Sequence edits in a minibinder against a Bdellovibrio thioredoxin-related protein

The binder covered an exposed strand, the adjoining loops and nearby helical surface on its target, a cytochrome c biogenesis (thioredoxin) related protein from Bdellovibrio. All structures and outcomes here were computed, not measured, and real binding may differ.

Target sequence: MRFLAAFFVFIMASSGLAKEMPSTAVFKRLPTVTLGKSDIKTLKDLQGKVVLVDFWASWCEPCKAALPHYNSLYKKYRSQGLVVIGVNEDEDLAERDAFLKTVKLDFPLFHDQGRLVLEDFKVLALPTLYVFDKKLKPVVFYRGYDEKNSQALEKKIQELLKQ

Starting binder: QPLTEDELDALREKALIRELLTQPGPEVFDMDDPEDIAAMERASREAIAKQRREYERFLEEREERRRRQ

The predicted pose of the binder on its target:
């Protein structure tokens, strides 16, 4: 009984029925963030906004290179309706907190205890950035980070903010 | 102070998860492009299968170590 139930759950998770991008329902696992100053409390707060969701960890060197860039985009576009949410995947919060003392991030940070959000977003590598339009439809997905992708990201943000 | 086997297994699991989340080079997937969606789905299936195999191996090795203790 327990063996068959566990095997069945495992098969269902891998069936490929979840081939679509994450729906707005995955945002319900983003509780109010206490590490950053934010007005984001519910899914209602995201409606009509262009939303970036960044998955990162302090042990991830490309993540640490990307975070200041996302912060500059947040500061530049927040008054035009850009939201940035940093989903932290560190298991060792002392390592995370040591890193956070070395940078200034103005967008909200959320610690993904148990990696439940990472699982719901089907994040397979760090960093991963999801971009959602004003209807919370996923429009582009970035795995990894480099300067070329960061320039393309800003152009995408500008395009989505006009819509 | 020497680590217990449970503490060593926790460190092994931590290292494995960090390794599994460390992937090669940047990729971009435009969700309005069917070819990009197909590529993302293929890459995701391959990565999921690899992660399952490696984590199941870790669990088997941990269970074997616990039987020897």
């Amino acid at each position: 009984m327990r063996f068959l139930a566990a095997f069945f759950v495992f098969i269902m998770a891998s069936s490929g029925l979840a081939k679509e991008m994450p729906s707005t329902a995955v945002f319900k696992r983003l509780p109010t963030v206490t590490l950053g100053k934010s007005d984001i409390k519910t899914l209602k707060d995201l409606q009509g906004k262009v939303v970036l969701v960044d998955f990162w960890a302090s042990w991830c060197e490309p993540c640490k290179a990307a975070l200041p860039h996302y912060n500059s985009l947040y500061k530049k576009y927040r008054s035009q309706g850009l939201v940035v949410i940093g989903v932290n995947e560190d298991e060792d919060l002392a390592e995370r907190d040591a890193f956070l003392k070395t940078v200034k991030l103005d967008f909200p940070l959320f610690h993904d205890q148990g990696r439940l959000v990472l699982e719901d977003f089907k994040v397979l590598a760090l960093p991963t950035l999801y971009v959602f339009d004003k209807k919370l439809k996923p429009v582009v997905f970035y795995r990894g980070y480099d300067e070329k992708n960061s320039q393309a990201l800003e152009k995408k943000i500008q395009e989505l903010l006009k819509q | 102070q020497p680590l217990t086997e449970d503490e060593l297994d926790a460190l092994r699991e931590k290292a494995l998860i960090r390794e599994l989340l460390t992937q090669p080079g940047p990729e971009v997937f435009d969700m309005d492009d069917p070819e990009d969606i197909a590529a993302m789905e293929r890459a995701s299936r391959e990565a999921i299968a690899k992660q399952r195999r490696e984590y199941e191996r870790f669990l088997e090795e941990r269970e074997e170590r616990r039987r020897r203790q």

The 69-residue binder paired a short strand with target Phe141 and Arg143. Its first helix lay against target Trp59 and an acidic patch, and its second reached target Phe141 and Leu124. Each step edited the parent sequence, meaning the best binder up to that point.

Step 1 changed Arg18 to Pro and Leu20 to Ala. Arg18 had rested on target Trp59 and formed salt bridges with Glu91 and Glu95, while Leu20 grazed target Leu124. Predicted affinity was far lower, and no reliable pose emerged. Proline removed the charge and probably disrupted the helix.

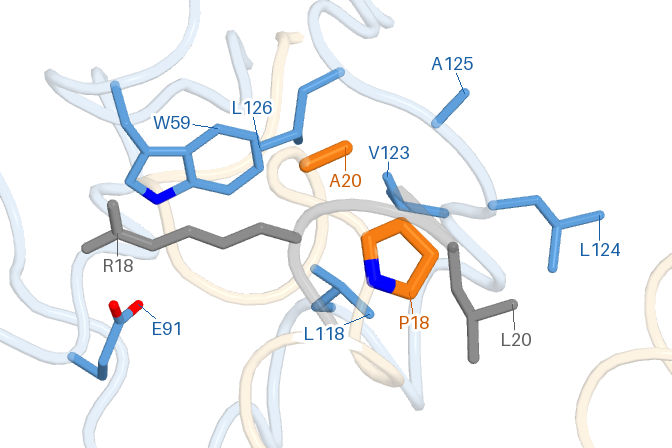
Arg18 to Pro and Leu20 to Ala overlaid on the parent pose near target Trp59, Glu91 and Leu124, with old side chains gray, new ones orange and target residues blue. In every panel, a dashed line is a polar contact in that particular model; the text goes by what most predictions agree on, which may be fewer bonds.

Step 2 changed Leu21 to Val, beside target Trp59 and Leu126, and Met40 to Leu, against target Phe141. The pair was expected to help and entered the parent sequence. Val21 kept a backbone hydrogen bond to target Leu126 and touched Phe7 and Trp59, while Leu40 added target Ala18. These branched hydrophobic side chains may have fitted more snugly.

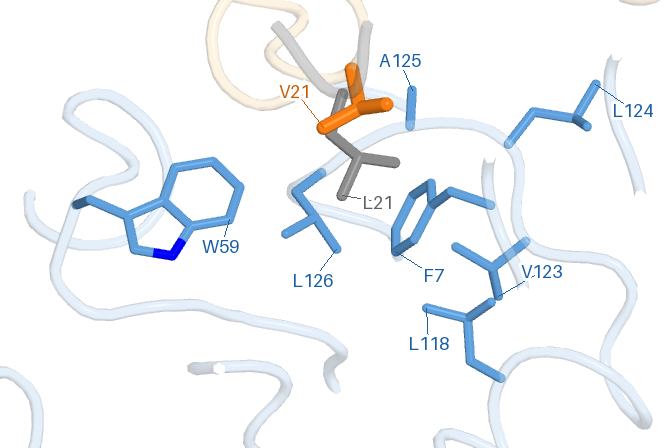
Leu21 to Val among target Phe7, Trp59 and Leu126.

Step 3 combined Glu27 to Arg with Ile48 to Val. Glu27 had formed a salt bridge with target Arg143, and Ile48 had touched target Ile11 and Leu124. Predicted affinity was lower. Arg27 retained only the backbone bond, and Val48 met target Met12 instead. Charge repulsion and lost hydrophobic contact were both plausible causes.

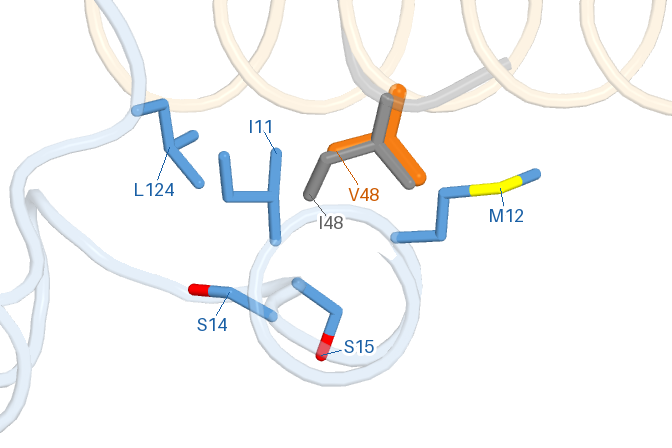
Ile48 to Val near target Ile11, Met12 and Leu124.

In step 4, Ile37 to Tyr altered a residue that brushed target Ala18, and Arg45 to Thr one with no stable partner. The edits were expected to hurt. Contacts were essentially unchanged and offered no explanation.

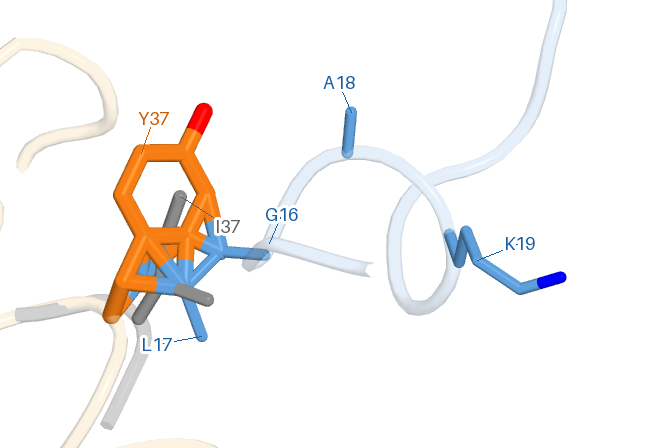
Ile37 to Tyr beside target Ala18.

Step 5 made Phe29 to Asp and Leu40 to His, at two positions resting on target Phe141. Predicted affinity fell sharply, and the binder could not be placed with confidence. Polar side chains probably suited this aromatic surface poorly.

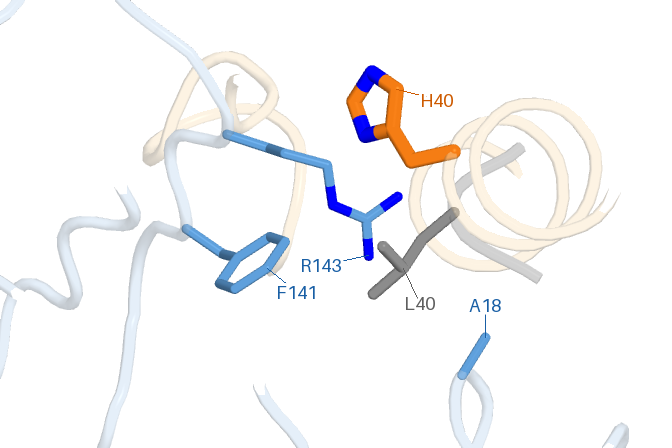
Leu40 to His overlaid on the parent pose near target Ala18 and Phe141.

Step 6 changed Asp30 to Thr and Met31 to His. Asp30 had skimmed target Val139, whereas Met31 lay among target Met21, Pro138, Val139 and Phe141. The variant had much lower predicted affinity. Thr30 stayed peripheral, and His31 lost target Met21 and Phe141, suggesting that a polar ring filled this hydrophobic site less well than flexible methionine.

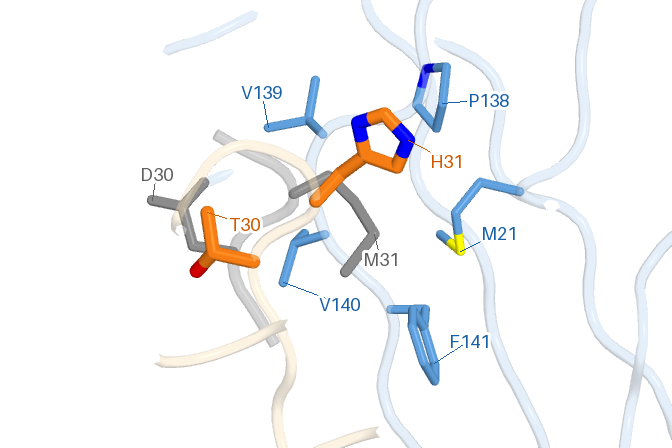
Asp30 to Thr and Met31 to His near target Met21, Val139 and Phe141.

Step 7 paired Arg18 to Met with Asp32 to Trp. Arg18 had formed salt bridges with target Glu91 and Glu95, and Asp32 with target Lys137. This was expected to hurt greatly. No dependable pose remained, perhaps because charge pairing was removed at two separate sites.

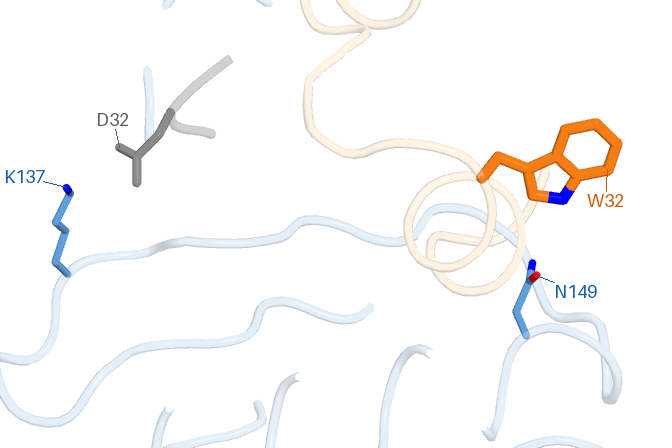
Asp32 to Trp overlaid on the parent pose near target Lys137.

Step 8 introduced Lys14 to His, next to target Glu91, and Val21 to Thr, against target Phe7 and Trp59. Predicted affinity dropped. His14 met target Leu4 instead, and Thr21 exchanged target Trp59 for Ile11. A hydroxyl may have been less suitable than a methyl beside the tryptophan.

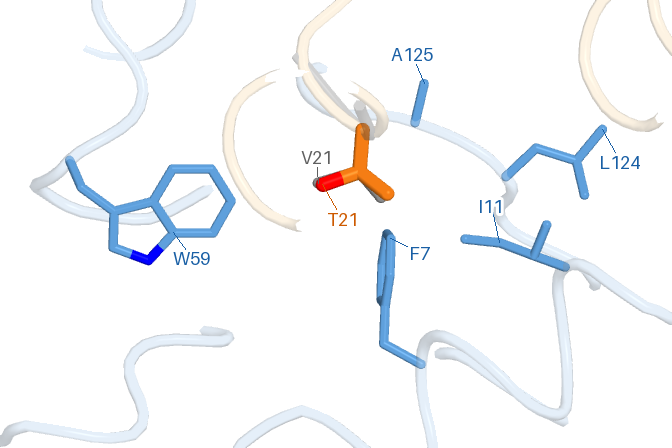
Val21 to Thr among target Phe7, Ile11 and Trp59.

Step 9 changed Asp6 to Gly, outside the interface, and Phe29 to Ser, on target Phe141. Predicted affinity was far lower. Ser29 still touched and hydrogen-bonded to that residue, but the binder shifted. Losing the large ring, or loosening the helix with glycine, could have been responsible.

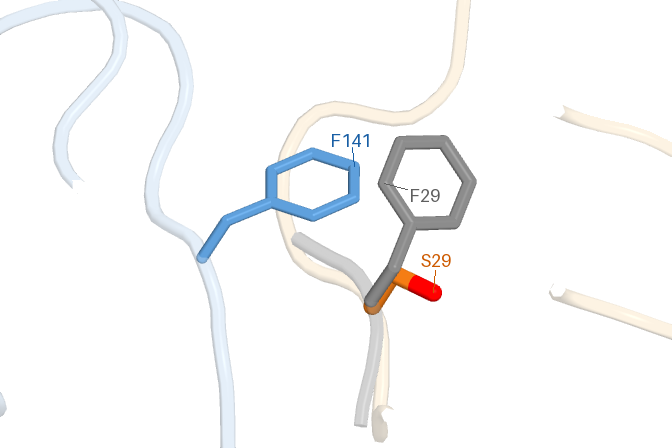
Phe29 to Ser against target Phe141.

Step 10 made Gln23 to Ala and Arg52 to Trp. Gln23 had contacted target Arg143 and Gly144, and Arg52 target Met12. Predicted affinity was higher, and both edits were carried forward. Ala23 kept target Arg143 and a backbone bond to Leu126, so the longer side chain seemed dispensable. Trp52 reached target Phe8, possibly adding useful aromatic contact.

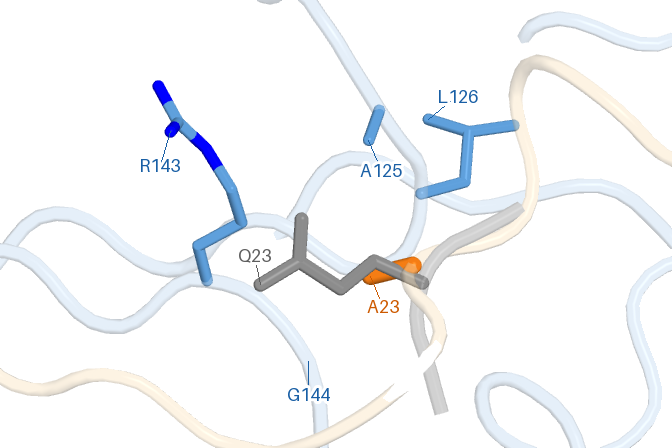
Gln23 to Ala near target Leu126 and Arg143.

In step 11, Lys14 to His and Tyr55 to Val replaced residues touching target Leu4 and Phe8, respectively. They were expected to hurt considerably, and the pose became uncertain. Both variants containing His14 had fared poorly, although loss of the tyrosine ring may also have mattered.

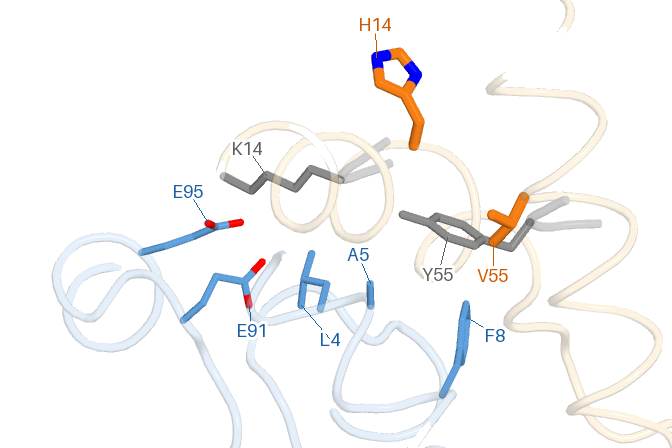
Lys14 to His and Tyr55 to Val overlaid on the parent pose near target Leu4, Phe8 and Glu91.

Step 12 edited the strand with Glu27 to Phe, opposite target Arg143, and Phe29 to Met, opposite target Phe141. Predicted affinity was much lower. Both backbone bonds survived, but the salt bridge to Arg143 disappeared, suggesting that strand pairing also needed complementary side chains.

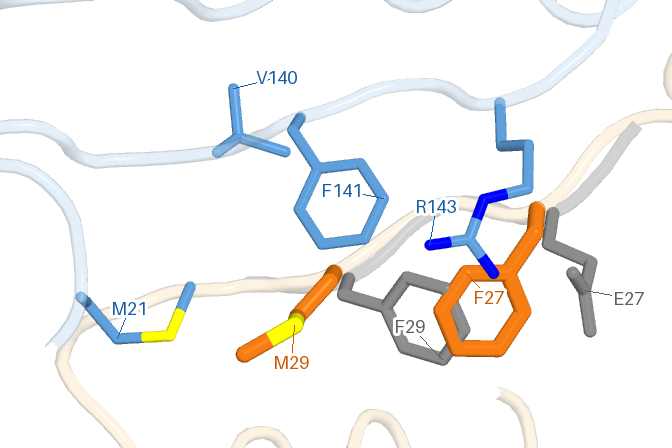
Glu27 to Phe and Phe29 to Met opposite target Phe141 and Arg143.

Step 13 combined Arg18 to Met, at target Trp59 and the acidic patch, with Ile48 to Leu, among target Ile11, Met12 and Leu124. Predicted affinity fell steeply, with no trustworthy pose. Every replacement of Arg18 had ended this way, which pointed to its salt bridges, though each came with another edit.

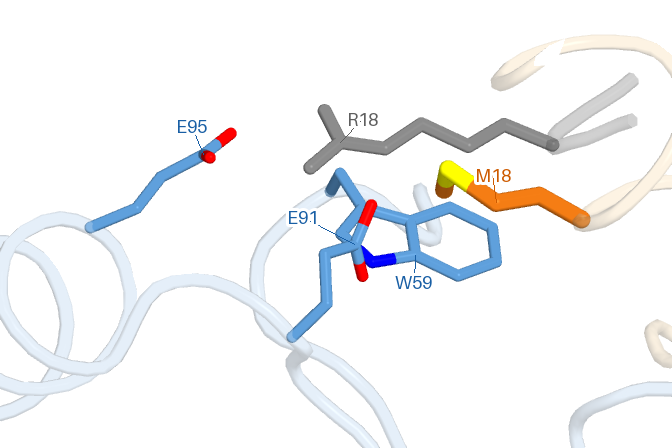
Arg18 to Met overlaid on the parent pose near target Trp59, Glu91 and Glu95.

Step 14 changed Glu13 to Ala, where there was no lasting contact, and Met31 to His, in the target's hydrophobic site around Val139. The pair was expected to hurt badly. The binder moved, and His31 lost target Met21, Val140 and Phe141, strengthening the inference that methionine fitted better.

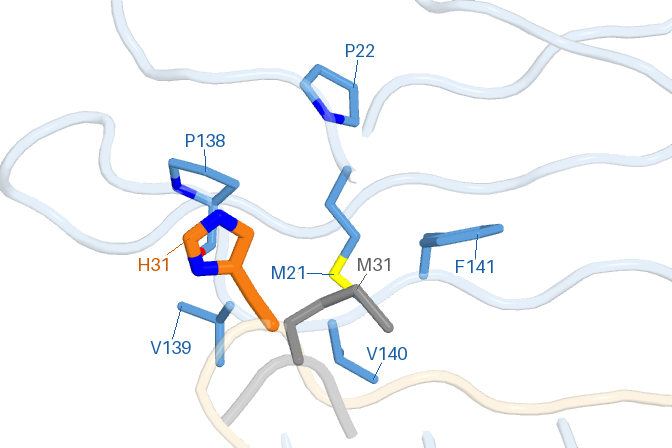
Met31 to His among target Met21, Pro138 and Phe141.

Step 15 made Glu13 to His and Arg45 to Gln, at positions lacking regular target partners. Predicted affinity was far lower. Neither new residue gained a partner, yet the pose shifted, and binder Gln51 and Trp52 lost interactions with target Leu124 and Phe8. Local contacts did not explain the shift.

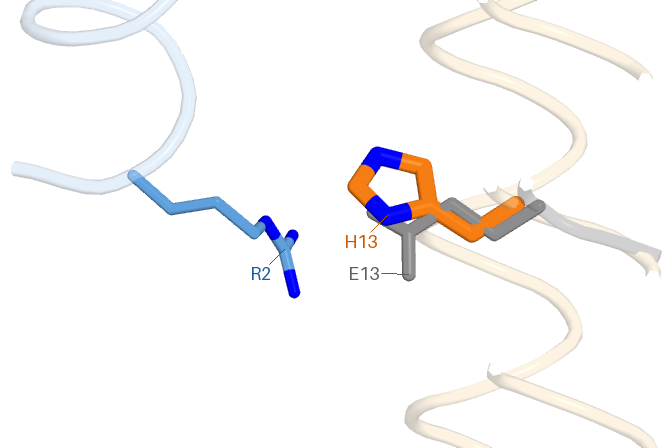
Glu13 to His with target Arg2.

Step 16 changed Gln51 to Glu and Arg62 to Lys. Gln51 had touched target Phe8 and hydrogen-bonded to the Leu124 backbone, while Arg62 had no consistent partner. The edits were expected to hurt substantially, and no pose was well defined. Glutamate lacks the amide's hydrogen-bond donor, which the target backbone may have required.

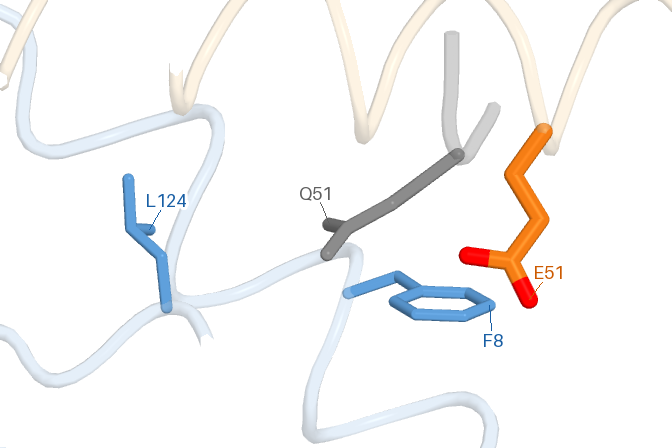
Gln51 to Glu overlaid on the parent pose near target Phe8 and Leu124.

Step 17 paired Phe29 to Tyr, on target Phe141, with Ala47 to Leu, where alanine had made no lasting contact. Predicted affinity rose, and the variant became the parent sequence. Tyr29 preserved the aromatic contact and backbone bond, while Leu47 reached target Leu124 and Arg143. Leucine may have filled a gap, but neither edit was tested alone.

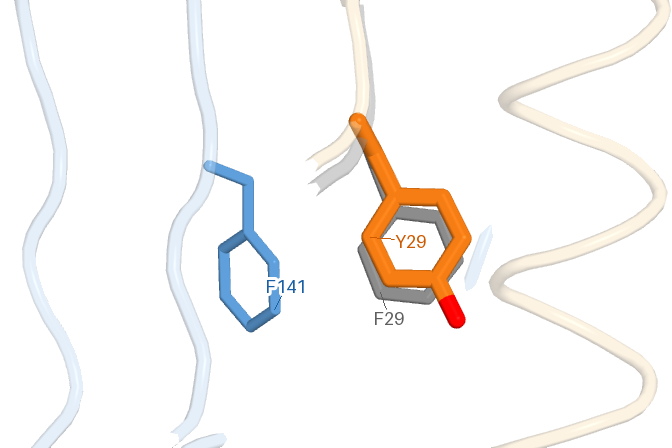
Phe29 to Tyr against target Phe141.

Step 18 made Glu41 to Arg and Tyr55 to Glu. Glu41 had grazed target Ala18, and Tyr55 had leaned on target Leu4. Predicted affinity was much lower. Arg41 gained a salt bridge with target Glu20, but Glu55 had no stable partner, and the shifted binder lost its bridge to target Glu95. The new charge pair apparently could not offset these losses.

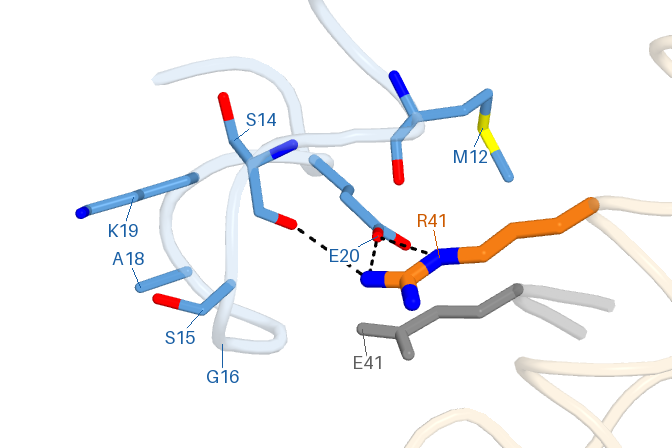
Glu41 to Arg near target Ala18 and Glu20.

The best design came from step 17, with a confidently modelled interface and far higher predicted affinity than the start. It carried Leu21 to Val, Gln23 to Ala, Phe29 to Tyr, Met40 to Leu, Ala47 to Leu and Arg52 to Trp.

Final binder: QPLTEDELDALREKALIRELVTAPGPEVYDMDDPEDIAALERASRELIAKQWREYERFLEEREERRRRQ

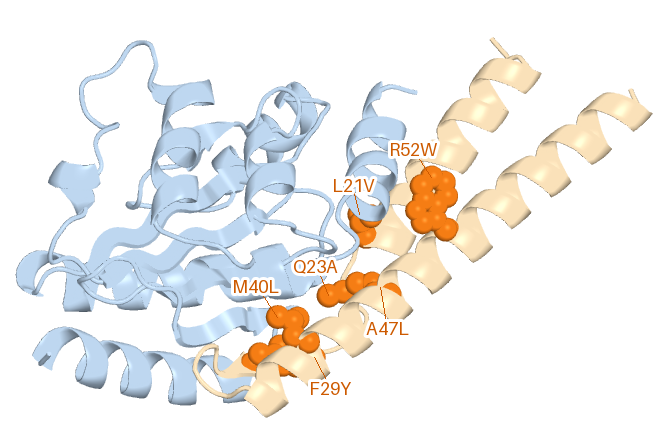
The final complex, with the target pale blue, the binder pale orange and side chains that differ from the start as orange spheres.

Overall, the predictions favored a binder strand with an acid at position 27 for target Arg143, an aromatic ring at 29 for target Phe141, and then a flexible hydrophobic residue at 31 and an acid at 32 for target Lys137. In the binder's first helix, they favored Arg18 toward target Trp59 and Glu95, and a compact nonpolar residue at 21. The second helix did best with hydrophobic side chains at 40, 47 and 48, glutamine at 51 for the target Leu124 backbone, and aromatic rings at 52 and 55. Because edits came in pairs, these individual preferences remained inferences. The predictions argued against proline in the first helix, removal of the charges at 18, 27 and 32, and small polar, charged or histidine side chains at the hydrophobic contacts.